Changing a nanobody against nucleoside 2-deoxyribosyltransferase

The starting design is a 125-residue nanobody, modelled with all three CDR loops against a largely helical patch of its target, a nucleoside 2-deoxyribosyltransferase from Alphaproteobacteria. Nothing here is measured; every structure and outcome is computed.

Target sequence: MKVYCVHSRAFDFRNAYYKPLAQLAKATGHTFIFPHEQEDAVQNSQDIIRSCDLVVAEVSFPSIGMGIEIGWAHAYGKPIVAIFRQNANLSSSLHIITNDIHSYADPEEIASIVAPFLE

Starting design: EVQLVESGGGLVEAGGSLRLSCVASGLTSSIYAMAWFRQVPGQEREFVSHILWKFDFKYYADSVKGRFTISRDNAKNAMYLQMNELKPDDTAVYYCAALSLYVGRGGRRYRKYFWGQGTQVTVSS

Modelled complex:
């Protein structure tokens, strides 16, 4: 599977979001796309999302860019797994877009949340 | 609907080893991960380690990394925690947890934790 990882830049996403997912990618052999892993790459994320099989979205800290990418994934009919920190306030519109909205307390839980969707 | 039974706790001297076991019964086909947590009275429950049920993925809290090893035997519905180089700070009640994904009314998916009764580990100096 090819998995696109949506998030805001308002948190330590490399350690708290990319790292657990990268470990899961290595363990499962699936391709995970981390759009901000390289700082200087200009990418058309719309075309990348069109080509992916699954979208994982960390939605604890909303941003315009994240909203646009989630909107593209939804319009293309891509499965979306939304994850959020237990204390975050979620947009009510998420429930329109996906049935898979899951809270976590610690970043190490993220792999266990995403793993069922890689089958 | 998942029942979990821990065993293997006890009293051990610092530097010693213990092996915890957790056996799952009931609707075990819904389990996608199992975990160990621990709790000291008056403190919040602390994550120790988890293992995915269908993938070769294991994760450890920093405080136990290199000393503890999690493993599983899917045929027996069992999970184990090998605890080496035990320290007095490892003294706690250790809980087995199973993580299941189920579909609720309206098609929404929910994660559910099932918990064992706990087993006491005491490390003397």
């Amino acid at each position: 599977m090819k998995v696109y990882c949506v998030h805001s830049r308002a948190f330590d996403f490399r350690n708290a979001y990319y790292k657990p997912l990268a470990q899961l990618a290595k363990a499962t052999g699936h391709t995970f796309i981390f759009p901000h892993e390289q700082e200087d790459a200009v990418q058309n994320s719309q075309d990348i999302i069109r080509s992916c099989d699954l979208v994982v979205a960390e939605v604890s800290f909303p941003s315009i860019g994240m909203g646009i990418e989630i909107g593209w994934a939804h319009a293309y009919g891509k499965p979306i797994v939304a994850i959020f920190r237990q204390n975050a306030n979620l947009s009510s519109s998420l429930h329109i877009i996906t049935n898979d909205i899951h809270s976590y307390a610690d970043p190490e839980e993220i792999a266990s949340i995403v793993a069922p969707f890689l089958e | 609907e998942v029942q979990l039974v821990e065993s293997g706790g006890g009293l051990v001297e610092a530097g010693g080893s213990l092996r915890l076991s957790c056996v799952a019964s009931g609707l075990t086909s819904s389990i996608y991960a199992m975990a160990w947590f621990r709790q000291v009275p008056g403190q919040e429950r602390e994550f120790v380690s988890h293992i995915l049920w269908k993938f070769d993925f294991k994760y450890y809290a920093d405080s136990v990394k290199g000393r503890f090893t999690i493993s599983r035997d899917n045929a027996k519905n069992a999970m184990y925690l090998q605890m080496n180089e035990l320290k007095p700070d490892d003294t706690a009640v250790y809980y087995c947890a199973a993580l299941s994904l189920y579909v609720g009314r309206g098609g929404r998916r929910y994660r559910k934790y099932f918990w064992g009764q706990g087993t006491q580990v005491t490390v003397s100096s």

Numbering is sequential along each chain, with no antibody scheme. The binder's Y32 in CDR1 rests on target S112 and P116. In CDR2, L52, F55 and F57 cover target residues including L24, T28 and A115, while R111 in CDR3 forms a salt bridge with target E109. Each variant changes the template, meaning the best binder so far, and is compared with it.

1. Does Y32H+F55Q push affinity up or down? Result: Far down, by prediction. Y32 lies against target S112 and P116, and F55 against target T28, A115 and L118, but the variant cannot be placed reliably. Lost aromatic packing may be responsible, though neither change can be blamed alone.

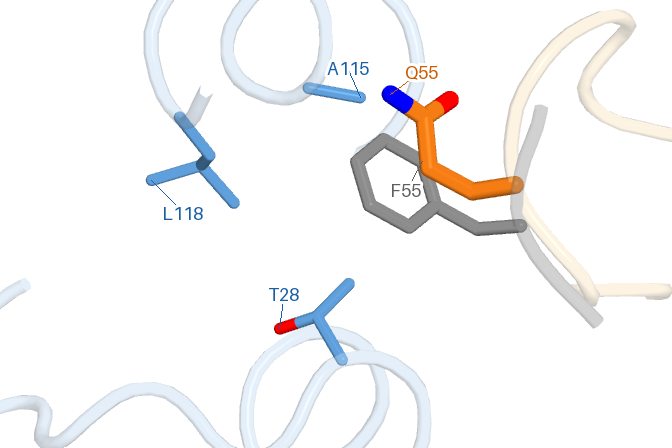
F55Q near target T28, A115 and L118, with the old side chain gray, the new one orange and target residues blue. The close-ups each come from a single predicted structure, whose polar contacts are dashed; the text follows the consensus of the predictions, so the two can differ.

2. Does the R111L variant bind more tightly than the template? Result: No, it is predicted to bind much less tightly. Besides its salt bridge, R111 hydrogen-bonds to the backbone of target S103 and touches target I113. Leucine's shorter side chain can make neither polar interaction, and no dependable pose emerges.

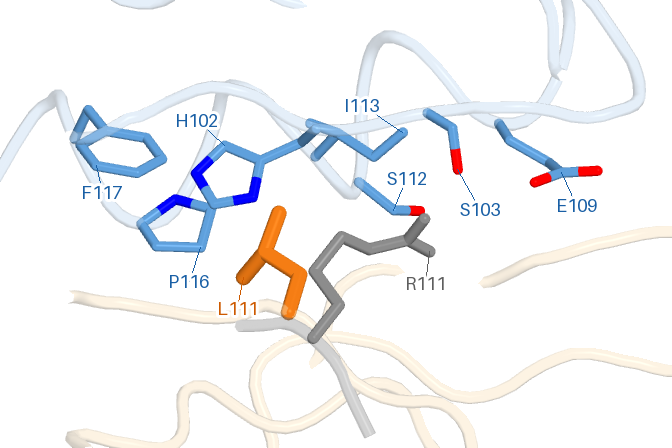
R111L amid target S103, E109 and I113.

3. Say whether F57L hurts or helps binding. Result: It helps predicted binding greatly, and this variant becomes the template. Phenylalanine touches target Q23, L24, A27 and A111; leucine keeps only L24 and A27. Elsewhere, a few contacts go, including those to target A115, but binder Y32 gains a hydrogen bond to the target's S112 backbone, and framework F47 meets target D106 and E109. The smaller side chain seems to let the nanobody settle differently.

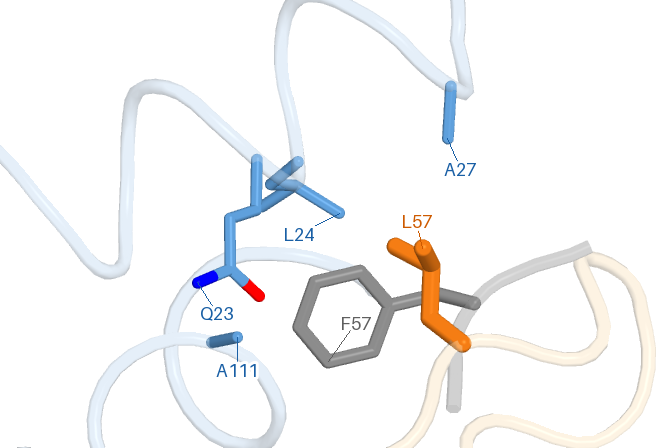
F57L beside target Q23, L24, A27 and A111.

4. On this new template, does R111L improve the fit? Result: No, modelled binding worsens sharply. Here arginine lies against target H102 and I113; leucine keeps both and adds target P116. However, binder Y32 loses its packing and hydrogen bond with target S112, which may outweigh the local gain.

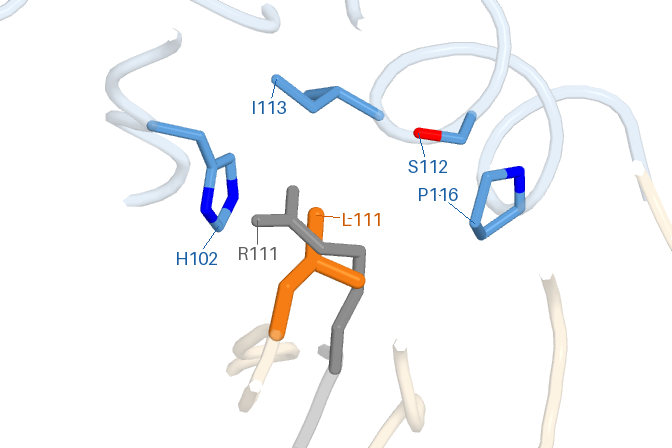
R111L with target H102, S112, I113 and P116.

5. Weaker or stronger: the binder with L52W? Result: Much weaker, as computed. L52 sits against target A111 and S112, whereas the tryptophan variant finds no convincing placement. There is probably too little room against this helix for a double ring.

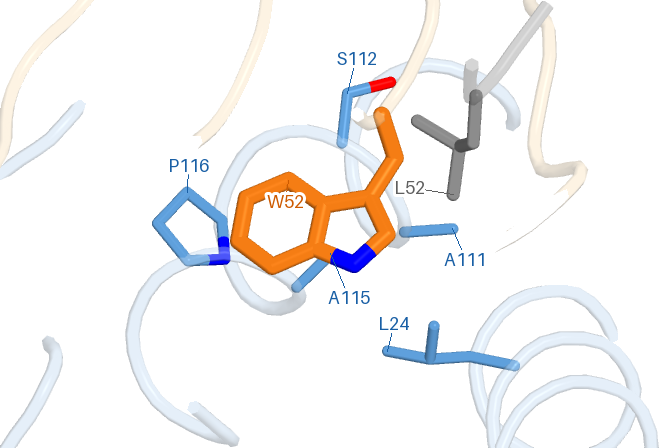
L52W near target A111, S112 and A115.

6. Would you tell me whether W53L+L99Y binds more tightly or more loosely? Result: More tightly, by prediction, and both changes are carried forward. Neither residue at binder position 53 makes a lasting target contact. L99 only grazes target S112, while the longer tyrosine rests against it. That may fill a gap, but the credit belongs to the pair.

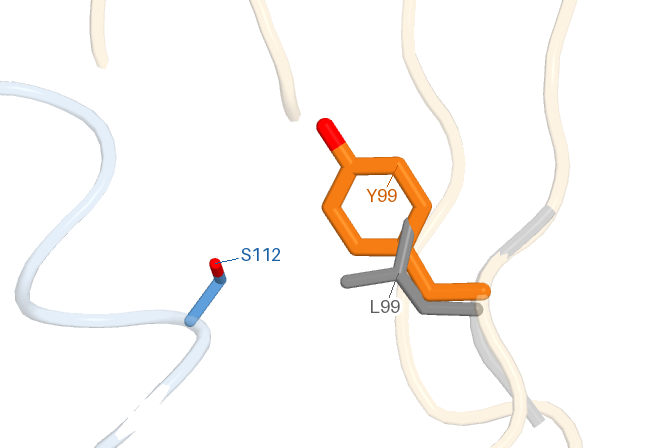
L99Y beside target S112.

7. Which way does L52N move affinity? Result: Steeply down, in the prediction. Leucine's contact with target A111 and S112 gives way to an uncertain pose. Asparagine is similar in size but polar, suggesting that this spot needs a nonpolar surface.

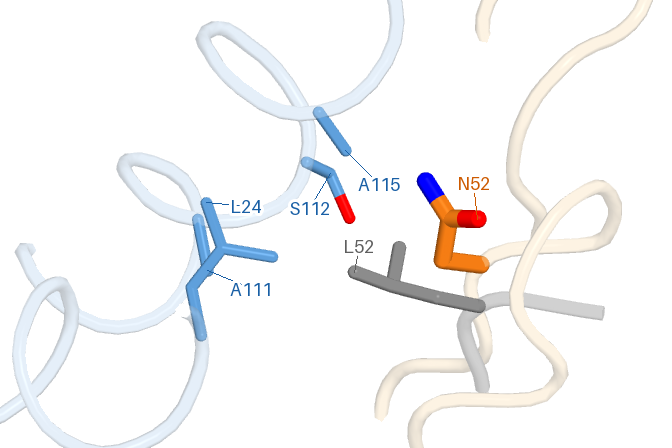
L52N near target L24, A111 and S112.

8. Does R111F bind more tightly than the template? Result: No, predicted binding is about equal, so R111 stays. Phenylalanine gives up the hydrogen bond to target S103, keeps target I113 and adds target H102, P116 and F117. Its broad ring may compensate in a way leucine does not, so charge appears dispensable here.

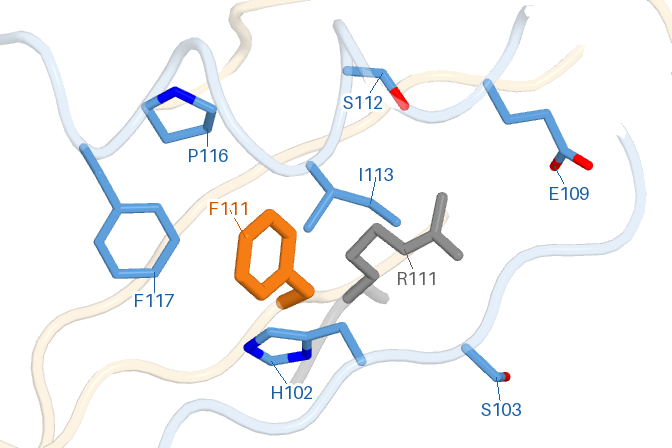
R111F among target H102, S103, I113, P116 and F117.

9. Does Y99W+L101M hurt or help? Result: It hurts computed binding badly. Tryptophan touches target S112 as tyrosine does, and methionine rests on target P116, which leucine only brushes. Binder R109 loses target D100, but that also happens harmlessly with R111F. The contacts do not explain this drop.

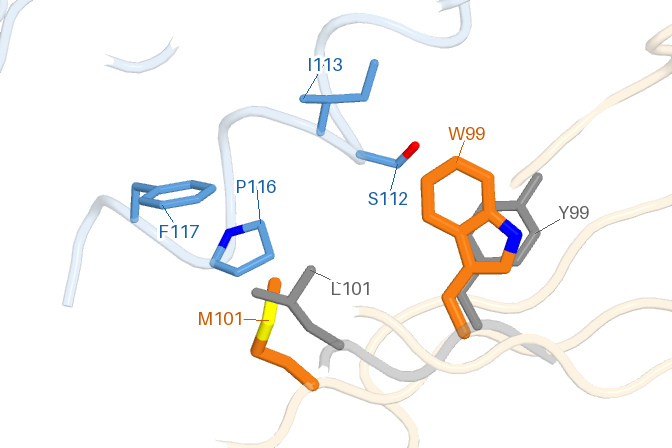
Y99W+L101M with target S112, I113, P116 and F117.

10. Does F55T improve complementarity? Result: No, predicted binding is roughly unchanged, and the template stands. The contact moves from target T28 to A27, while binder L57 and K58 let go of target Q23. A ring is apparently not essential at this position.

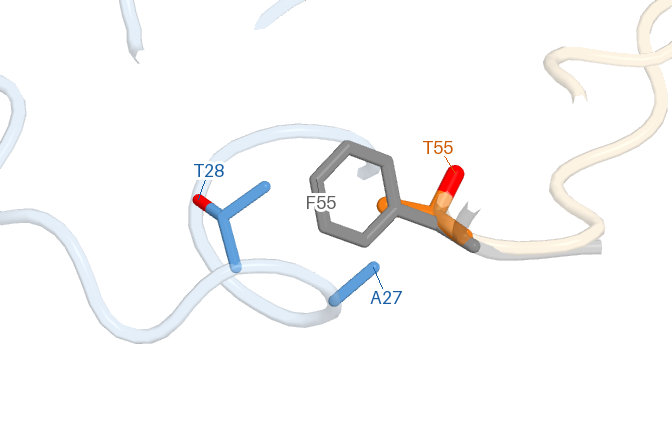
F55T beside target A27 and T28.

11. Weaker or stronger with L52R? Result: Far weaker, as modelled. Leucine's seat on target A111 and S112 would have to take a long, charged side chain, and no trustworthy pose results. Both crowding and burial of charge are plausible costs.

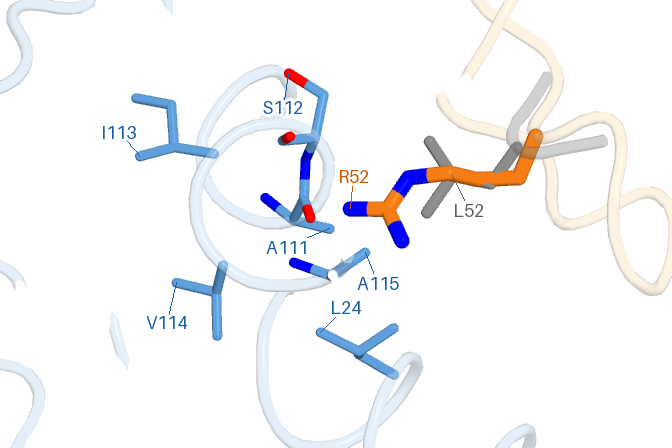
L52R, laid onto the earlier design's pose, near target A111, S112 and A115.

12. Would you expect F55Y to bind more tightly or more loosely? Result: More tightly, by prediction, making this the template. Tyrosine preserves the contact with target T28 and adds a hydrogen bond to target E119. Its hydroxyl, the only chemical difference, suits a carboxylate partner and probably explains the gain.

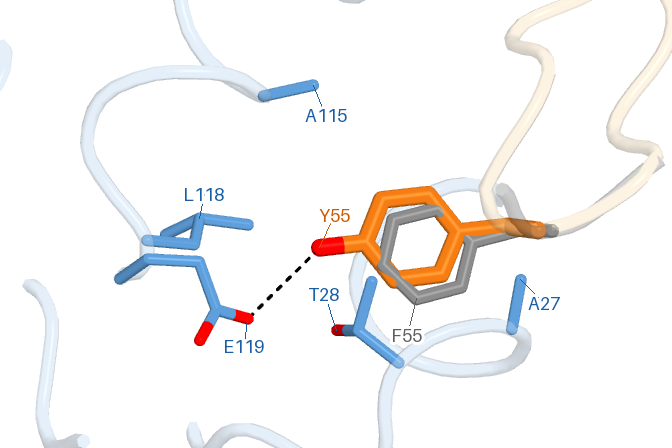
F55Y with target T28, L118 and E119.

13. Does Y32T+H50S send affinity up or down? Result: Down, as computed. Threonine keeps target P116 but loses tyrosine's packing and hydrogen bond with target S112. H50 hydrogen-bonds to the target's E108 backbone and touches its E109 and S112; serine merely skims E108. Both replacements may be too short, though their effects cannot be separated.

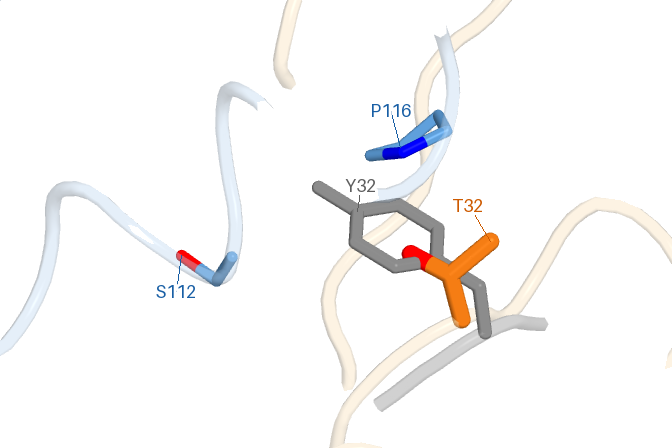
Y32T beside target S112 and P116.

14. Does Y55F+Y99N hold the target more tightly than the template does? Result: No, much less tightly, in the model. Phenylalanine touches target A27 and T28 but loses the hydrogen bond to target E119, and asparagine scarcely reaches target S112, where Y99 rests. Either loss could contribute.

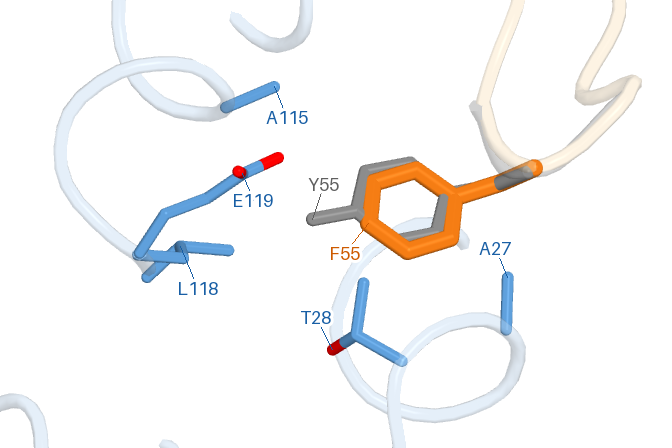
Y55F with target A27, T28 and E119.

15. Say whether L57F hurts or helps. Result: It hurts predicted binding severely. Both side chains touch target Q23, L24 and A27. Yet binder Y32 loses its hydrogen bond to target S112, and binder F47 leaves target D106 and E109. These are the very contacts gained with F57L, supporting the idea that this position governs how the nanobody sits.

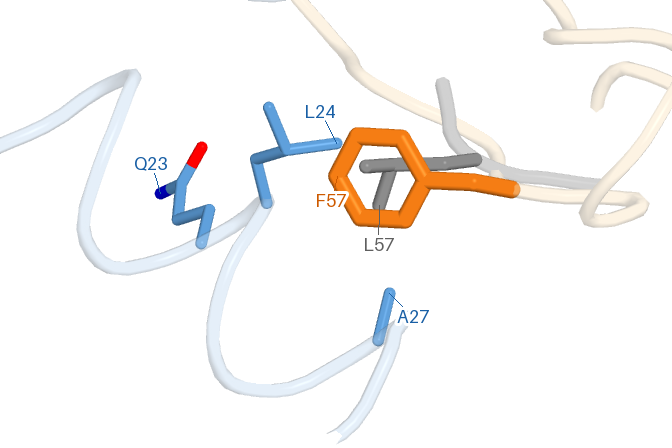
L57F against target Q23, L24 and A27.

16. Does L57V+Y59L improve the fit at the interface? Result: No, computed binding worsens greatly. Valine loses target Q23 and L24, keeping only A27. Y59 hydrogen-bonds to the backbone of target P20 and L24 and lies across target P20, Q23, E108 and A111; leucine retains only Q23. Binder F47 and H50 also lose contacts, so the paired trimming seems to loosen neighbouring parts of the interface.

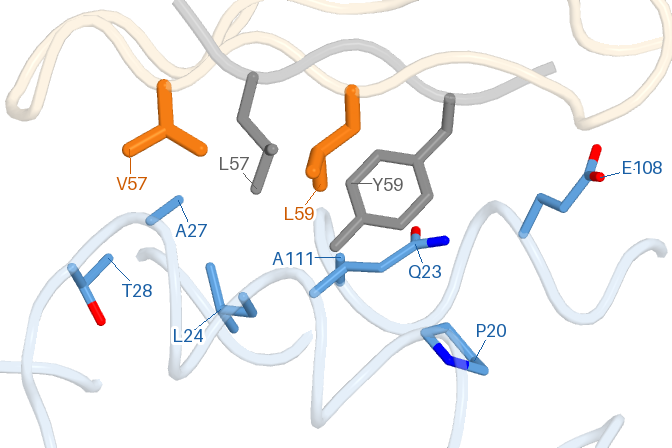
L57V+Y59L among target P20, Q23, L24, A27 and E108.

The best design overall is variant 12, which carries W53L+F55Y+F57L+L99Y. It is predicted to bind far better than the start, with a confidently modelled interface.

Final design: EVQLVESGGGLVEAGGSLRLSCVASGLTSSIYAMAWFRQVPGQEREFVSHILLKYDLKYYADSVKGRFTISRDNAKNAMYLQMNELKPDDTAVYYCAAYSLYVGRGGRRYRKYFWGQGTQVTVSS

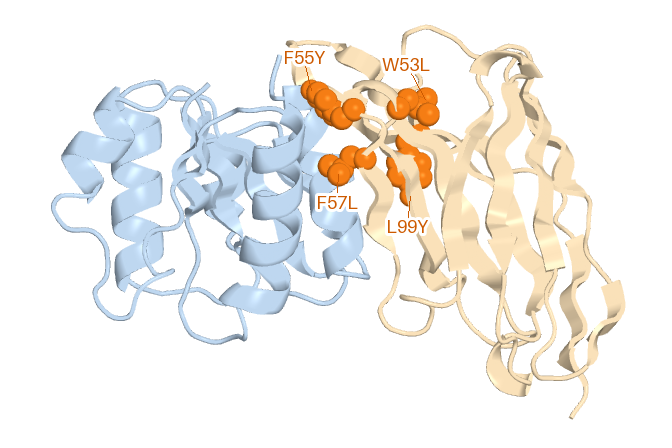
The whole final complex, target pale blue and binder pale orange, with side chains that differ from the start as orange spheres.

What, then, does this target want? The predictions favor a CDR2 with two leucines against the helices: L52 on target A111 and S112, and L57 on target Q23, L24 and A27. Around them they favor tyrosines that both pack and hydrogen-bond, most clearly Y55, which reaches target E119. The binder's Y32, H50, Y59 and Y99 also appear to carry the interface, although they are only ever changed in pairs. Binder position 111 accepts arginine or phenylalanine, both large with a flat end, and framework F47 adds contact around target D106 and E109.

In the binder, the predictions argue against bulky, polar or charged replacements at 52, phenylalanine at 57, leucine at 111, and shrinking 32 with 50 or 57 with 59. They favor keeping the whole nanobody well seated over adding contacts at any one side chain.